# Design review: a nanobody against ribosome-binding factor A

Target, ribosome-binding factor A from Erysipelotrichales (possibly one domain of it): MVLKKEKMNNIIQRELSTILQTEVKDPSIGFCTITGVDTTADLSISKIYVSFLNKNTKKSMEALERSKGFIRSLLAKRLTIRKCPELHFVLDTSLEYGNKIDNIIEELNEKGES

Starting nanobody: QVQLQESGGGVVGPGGSLRLACAFSGRVSDIIFTAWFRQTPGEERDFVAAIPRLSPQTSYGDFVEGRFTITRDNAKNTVNLQMNFLKPEDTADYYCAALTFRDNKPPKFYWGQGTQVTVSS

The site on the target comprised a helical face running from Asn10 to Thr22, a loop carrying Gly30 and Phe31, the strand through Thr35, and loop residues such as Leu53 and Leu95. In the starting model, the binder's CDR2 lay against target Gln21 and Phe31, while CDR1 supplied a salt bridge from Asp30 to target Arg14. CDR3 reached the helix, the strand and the target's C-terminal region.

Each chain is numbered sequentially, with no antibody numbering scheme. All structures here, and all gains, losses and neutral results, were computed rather than measured.

## 1. Phe109Leu

Phe109Leu in CDR3 was predicted to be strongly deleterious. The phenylalanine had rested against target Glu96 and Tyr97, and the variant could not be placed reliably. Leucine kept the hydrophobic character, so the ring's size or flat shape may have mattered. The starting design remained the parent sequence.

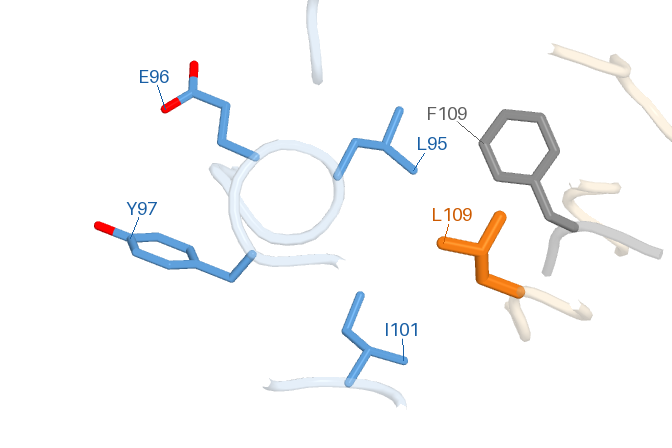
Phe109Leu is shown with the old side chain in gray, the new one in orange, and target Leu95, Glu96, Tyr97 and Ile101 in blue. Dashes in these pictures mark polar contacts in a single prediction; some don't hold up in repeat predictions, and the text doesn't count them.

## 2. Pro107Lys

Pro107Lys came out far behind in the prediction. This CDR3 proline had sat against target Thr35, and with lysine no dependable binding mode emerged. A long, charged side chain probably fitted poorly beside the strand.

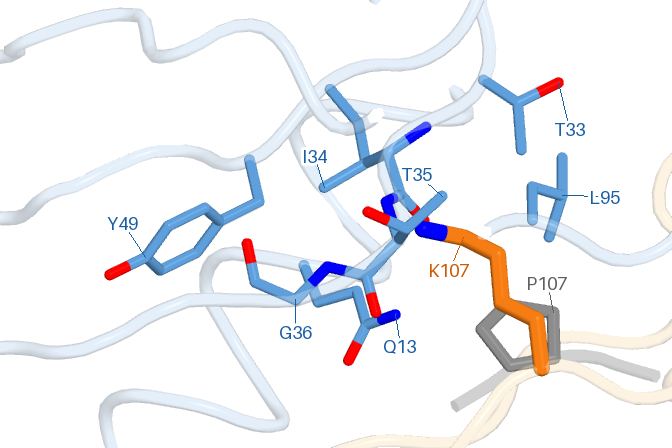
Pro107Lys is overlaid on the parent's pose near target Gln13, Thr33, Ile34 and Thr35.

## 3. Phe101Asn

Phe101Asn in CDR3 gave a predicted loss. The ring had covered Gln13, Arg14 and Ser17 on the target helix, whereas asparagine only hydrogen-bonded to Gln13. Binder Asp30 also lost its salt bridge, and binder Leu54 and Leu99 lost some packing. One polar bond apparently could not replace a broad nonpolar surface.

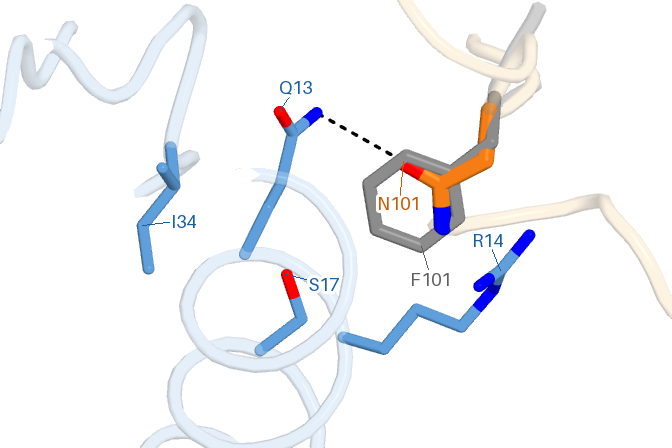
Phe101Asn is shown with target Gln13, Arg14, Ser17 and Ile34.

## 4. Arg102Ile

Arg102Ile was predicted to be harmful. The CDR3 arginine had formed salt bridges with target Glu106 and Glu110, while isoleucine found no lasting partner. The binder shifted, gaining CDR2 contacts with target Thr22 and Val24 but losing the salt bridge to Arg14 and packing against Ser17. The lost charge pairs plausibly outweighed the additions.

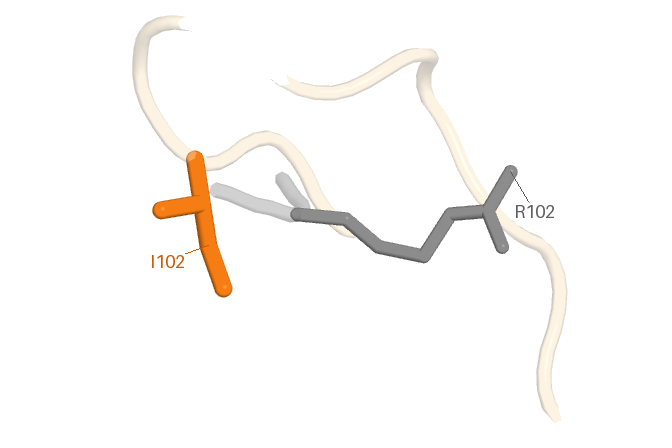
Arg102Ile is shown with the parent overlaid on the new pose and no target residue near enough to draw.

## 5. Asp103Asn

Asp103Asn in CDR3 brought a large predicted loss. Aspartate had only grazed target Arg14, yet its neutral counterpart left the binder's placement uncertain. Attraction to that arginine may have helped, but so faint a contact did not explain the size of the effect.

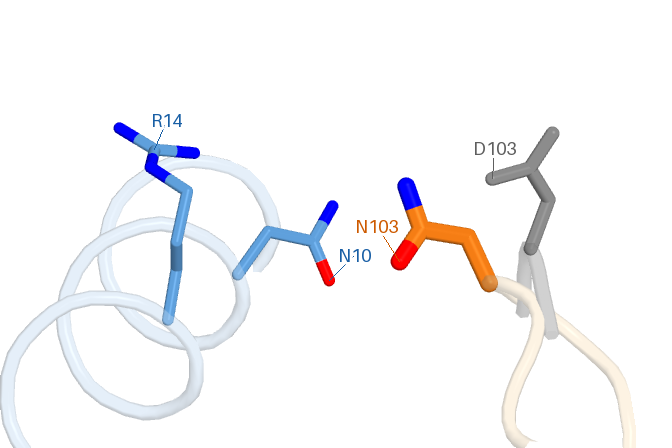
Asp103Asn appears beside target Asn10 and Arg14.

## 6. Gln57Lys

Gln57Lys in CDR2 was predicted to be beneficial. Glutamine had merely brushed target Gly30 and Phe31. In an adjusted pose, lysine lay against Gly30 and hydrogen-bonded to its backbone. Glycine leaves the main chain accessible, which probably suited a long, flexible hydrogen-bond donor. This variant became the parent sequence.

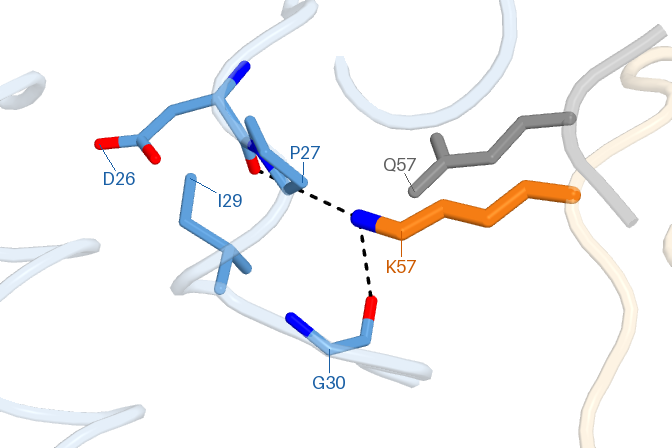
Gln57Lys is shown with target Asp26, Pro27, Ile29 and Gly30.

## 7. Arg53Tyr/Asp103Phe/Phe109Trp

Arg53Tyr/Asp103Phe/Phe109Trp fell far behind in the prediction. In the parent, binder Asp103 had a salt bridge with target Arg14, while Arg53 skimmed target Gln21 and Phe109 skimmed target Leu95 and Asp102. The variant yielded no trustworthy complex. Phenylalanine could not keep that charge pair, but the three effects were inseparable.

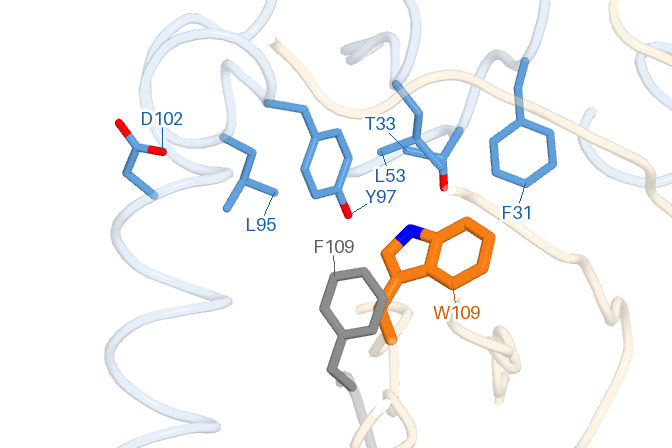
Phe109Trp is shown with target residues including Leu95, Tyr97 and Asp102.

## 8. Asn104Ser/Lys105Gly/Pro107Ser

Asn104Ser/Lys105Gly/Pro107Ser in CDR3 produced a predicted gain. Ser107 kept proline's packing against target Thr35 and added hydrogen bonds to target Gln13 and the Thr35 backbone, including a link between main chains. Position 104 gave up hydrogen bonding to target Asn10 for a faint contact with Glu6. Gly105, replacing an unengaged lysine, just reached target Gln13.

As the pose moved, the backbones of binder Arg102 and Asp103 took up bonds to target Asn10. Asp103 lost its salt bridge, and binder Arg27 came near the similarly charged target Arg14. The new backbone bonding may have outweighed these costs, though no single mutation could be credited. All three entered the parent sequence.

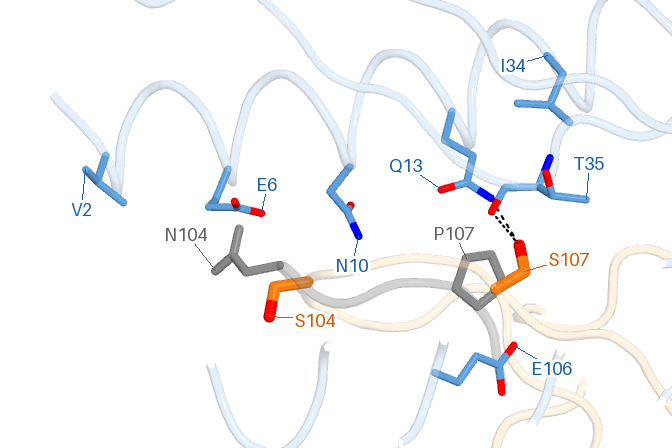
Pro107Ser and Asn104Ser appear with target Glu6, Asn10, Gln13 and Thr35.

## 9. Ser107Met

Ser107Met was predicted to be deleterious. Methionine still leaned on target Thr35 but made none of serine's hydrogen bonds, and the repositioned binder lost its backbone bonds to target Asn10. Together with the lysine result, this suggested that long side chains kept the loop from settling against the strand.

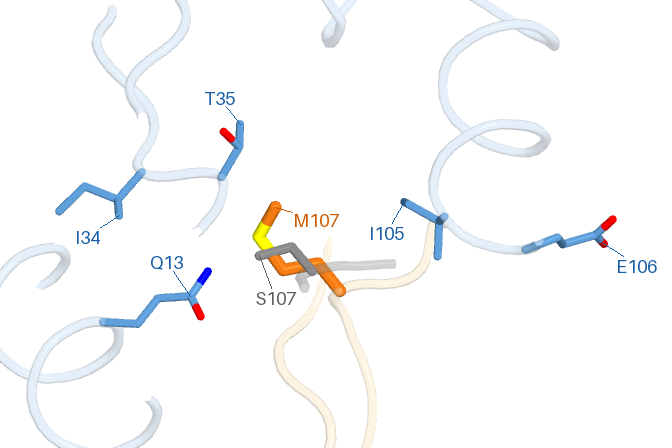
Ser107Met is shown near target Gln13, Ile34 and Thr35.

## 10. Phe101Trp

Phe101Trp was predicted to be very harmful. Phenylalanine had still spanned target Gln13, Arg14 and Ser17, but the tryptophan variant had no well-defined position on the target. Aromatic character alone seemed insufficient, perhaps because the larger ring did not fit.

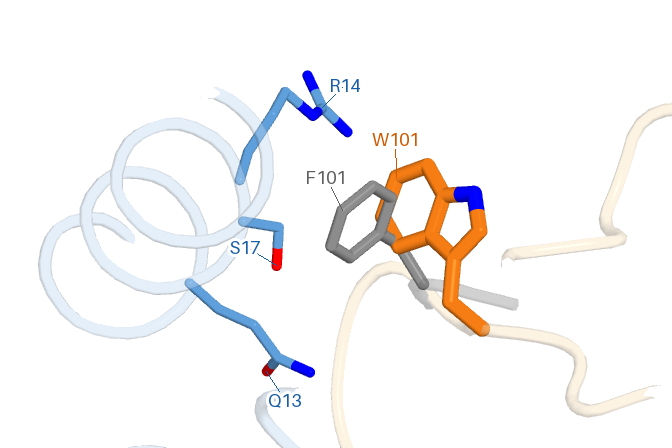
Phe101Trp appears with target Gln13, Arg14 and Ser17.

## 11. Asp103Pro

A large predicted loss followed Asp103Pro. The aspartate's backbone had hydrogen-bonded to target Asn10, and the variant could not be docked with confidence. Proline restricts the backbone and, like the earlier asparagine, removes the negative charge. Either change could have contributed.

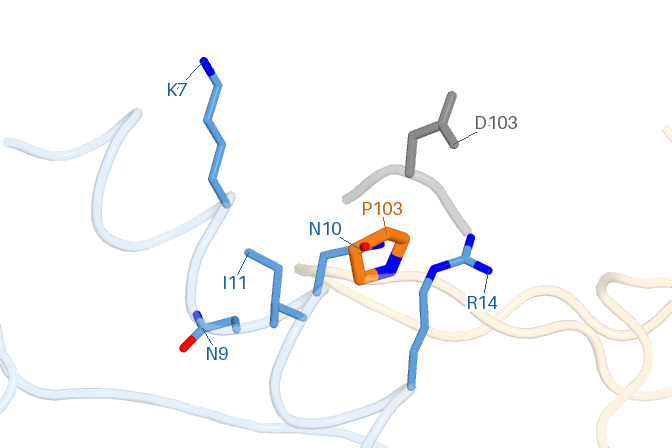
Asp103Pro is overlaid on the parent's pose near target Lys7, Asn10 and Arg14.

## 12. Ser59Leu/Asp103Arg/Pro106Leu

Ser59Leu/Asp103Arg/Pro106Leu came out far behind in the prediction. In CDR2, Leu59 packed against target Phe31, Leu53 and Asn54 but lacked serine's hydrogen bond to the Leu53 backbone. In CDR3, Arg103 hardly reached target Asn10, and Leu106 lost proline's light contact with target Thr35.

The pose changed, with loss of the backbone bonds to target Asn10 and of binder Ser107's packing. Added hydrophobic contact apparently did not compensate, although the responsible mutation was not isolated.

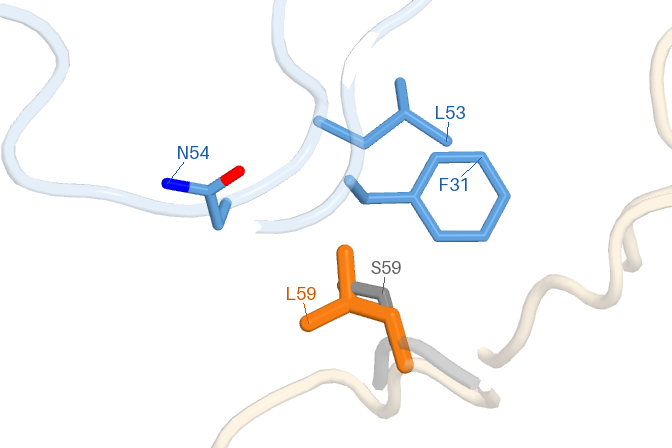
Ser59Leu is shown with target Phe31, Leu53 and Asn54.

## 13. Ala50Trp/Lys57His/Phe109Tyr

Ala50Trp/Lys57His/Phe109Tyr was predicted to be strongly deleterious. Binder Ala50 had touched target Phe31, Lys57 had bonded to the target's Gly30 backbone, and Phe109 had rested on target Leu95. No credible arrangement was found for the variant. Crowding by tryptophan was one possible cause, but either other mutation could have mattered.

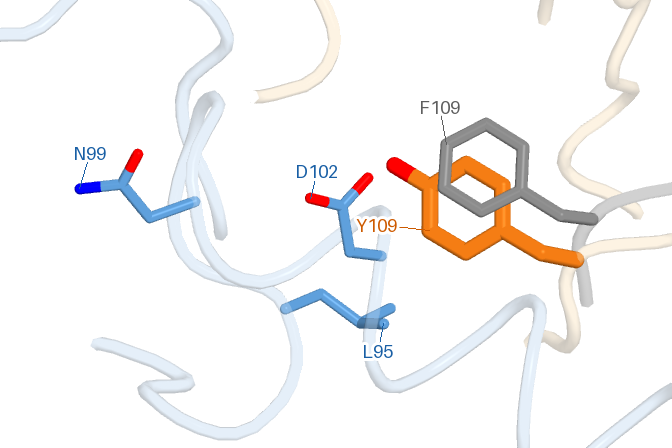
Phe109Tyr appears with target Leu95, Asn99 and Asp102.

## 14. Phe101Gln

Phe101Gln led to a large predicted loss. Without the ring that had covered target Gln13, Arg14 and Ser17, the modelled complex became unreliable. As with asparagine, a polar amide seemed a poor substitute. Even polar helix residues offer carbon-rich surfaces on which a ring can lie.

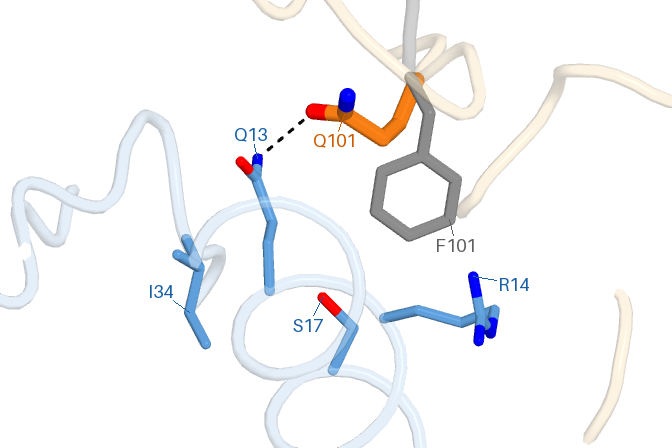
Phe101Gln is shown beside target Gln13, Arg14, Ser17 and Ile34.

## 15. Pro52Gln

Pro52Gln in CDR2 came out ahead in the prediction. Glutamine packed against target Gln21 and Phe31 as proline had, so its own contacts did not explain the gain. The pose shifted, however, and binder Lys57 now packed against target Phe31, possibly because the loop had more freedom. The mutation joined the parent sequence.

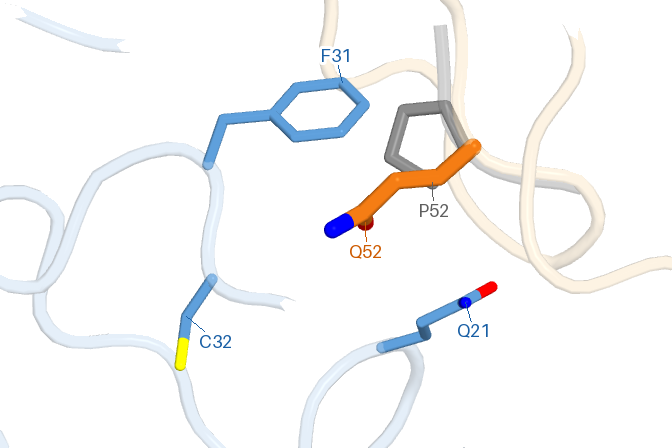
Pro52Gln appears with target Gln21, Phe31 and Cys32.

## 16. Phe101Val

Phe101Val was predicted to be harmful. Valine retained contact with target Gln13 and Arg14 but no longer reached Ser17. It was nonpolar but probably too short to cover the same stretch of helix.

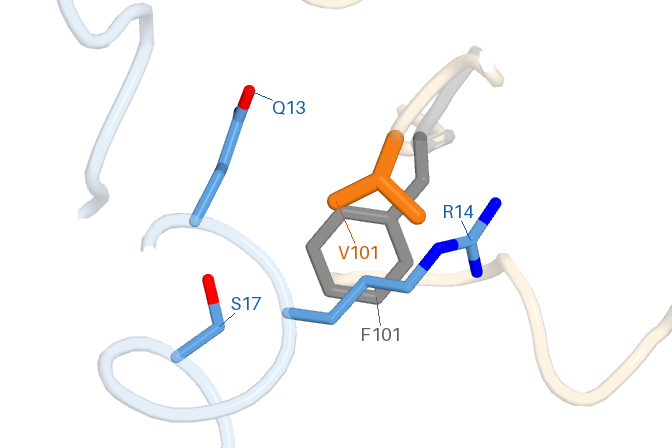
Phe101Val is shown with target Gln13, Arg14 and Ser17.

## 17. Lys108Tyr

Lys108Tyr in CDR3 was predicted to be neutral. Neither side chain engaged the target consistently, which probably explained the tolerance. The parent sequence kept lysine.

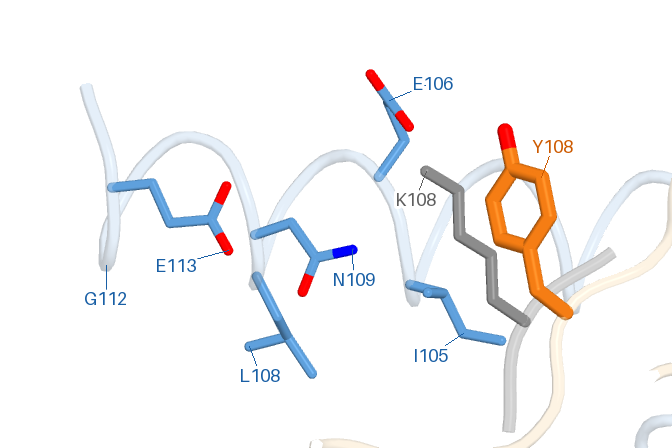
Lys108Tyr appears with target residues including Ile105, Glu106 and Asn109.

## 18. Leu54Asn

Leu54Asn in CDR2 was predicted to be highly deleterious. Leucine had nestled against target Thr18, Gln21 and Thr22, with a backbone hydrogen bond to Gln21. The variant found no convincing pose. Asparagine is only a little smaller but is polar, so it likely matched the threonine methyl groups poorly.

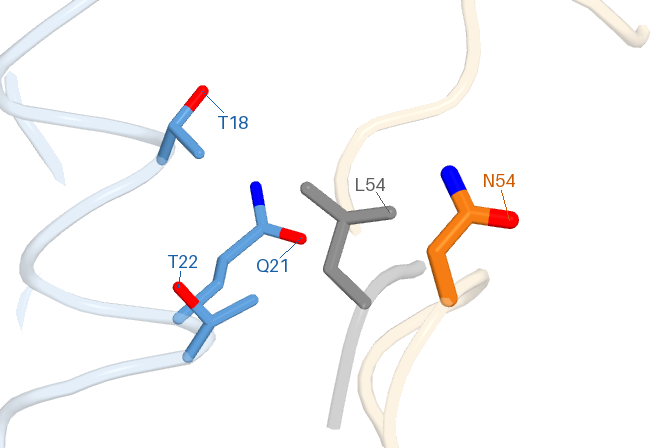
Leu54Asn is shown with target Thr18, Gln21 and Thr22.

## 19. Arg53Lys

Arg53Lys in CDR2 was predicted to be harmless, with no clear gain. Although the pose moved, both residues only skimmed target Gln21. Keeping the charge at a marginal contact apparently changed little, and the mutation was not carried forward.

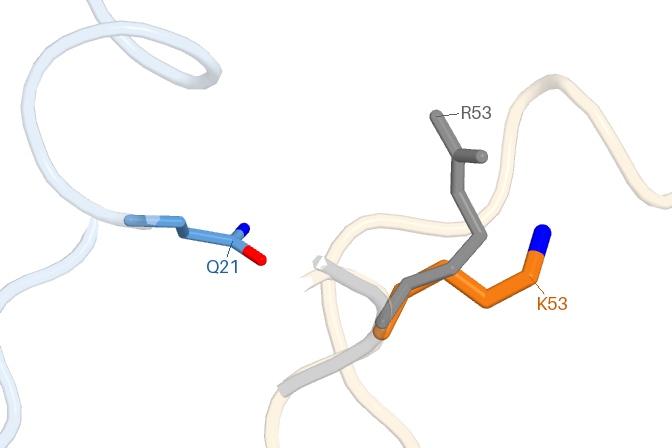
Arg53Lys appears beside target Gln21.

## The resulting design and what the target favored

The best design carried Pro52Gln/Gln57Lys/Asn104Ser/Lys105Gly/Pro107Ser. It came out far ahead of the start in the prediction, with a confidently modelled interface.

Final sequence: QVQLQESGGGVVGPGGSLRLACAFSGRVSDIIFTAWFRQTPGEERDFVAAIQRLSPKTSYGDFVEGRFTITRDNAKNTVNLQMNFLKPEDTADYYCAALTFRDSGPSKFYWGQGTQVTVSS

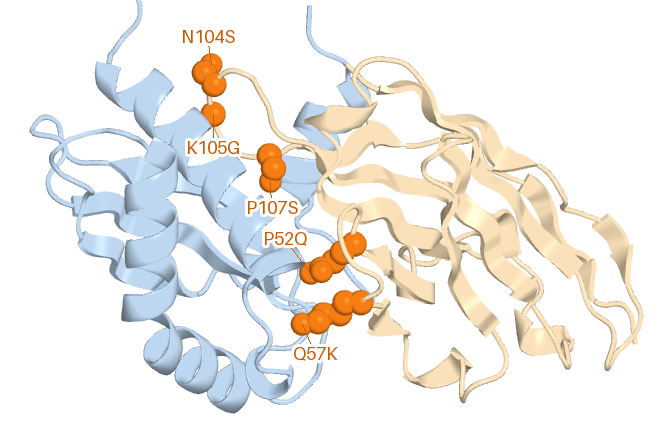
The whole final complex is shown with the target in pale blue, the binder in pale orange and the mutated side chains as orange spheres.

The predictions favored well-fitted nonpolar side chains on the target helix: binder Phe101 across Gln13, Arg14 and Ser17, and binder Leu54 against Thr18, Gln21 and Thr22. Smaller, larger and polar replacements for Phe101 all lost ground. Phenylalanine was also preferred to leucine at binder position 109, near target Leu95. Target Phe31 was surrounded by binder Phe33, Ala50, Gln52, Lys57 and Ser59, with glutamine preferred to proline at 52.

The favored polar contacts often involved backbone. A long donor at binder position 57 reached target Gly30, small serines at 59 and 107 bonded to target Leu53 and Thr35, and the CDR3 main chain met target Asn10. Other contacts were present but untested, including salt bridges from binder Asp30 and Asp62 to target Arg14 and Lys55, and framework Phe37 and Trp111 against target Ile101.

On the binder, the predictions argued against polar amides at 54 and 101, long side chains at 107, and replacing Arg102 or Asp103, even where the contact looked faint. Combinations that introduced several bulky residues also fared poorly. The loosely engaged positions 53 and 108 each tolerated a single substitution, but offered no predicted gain.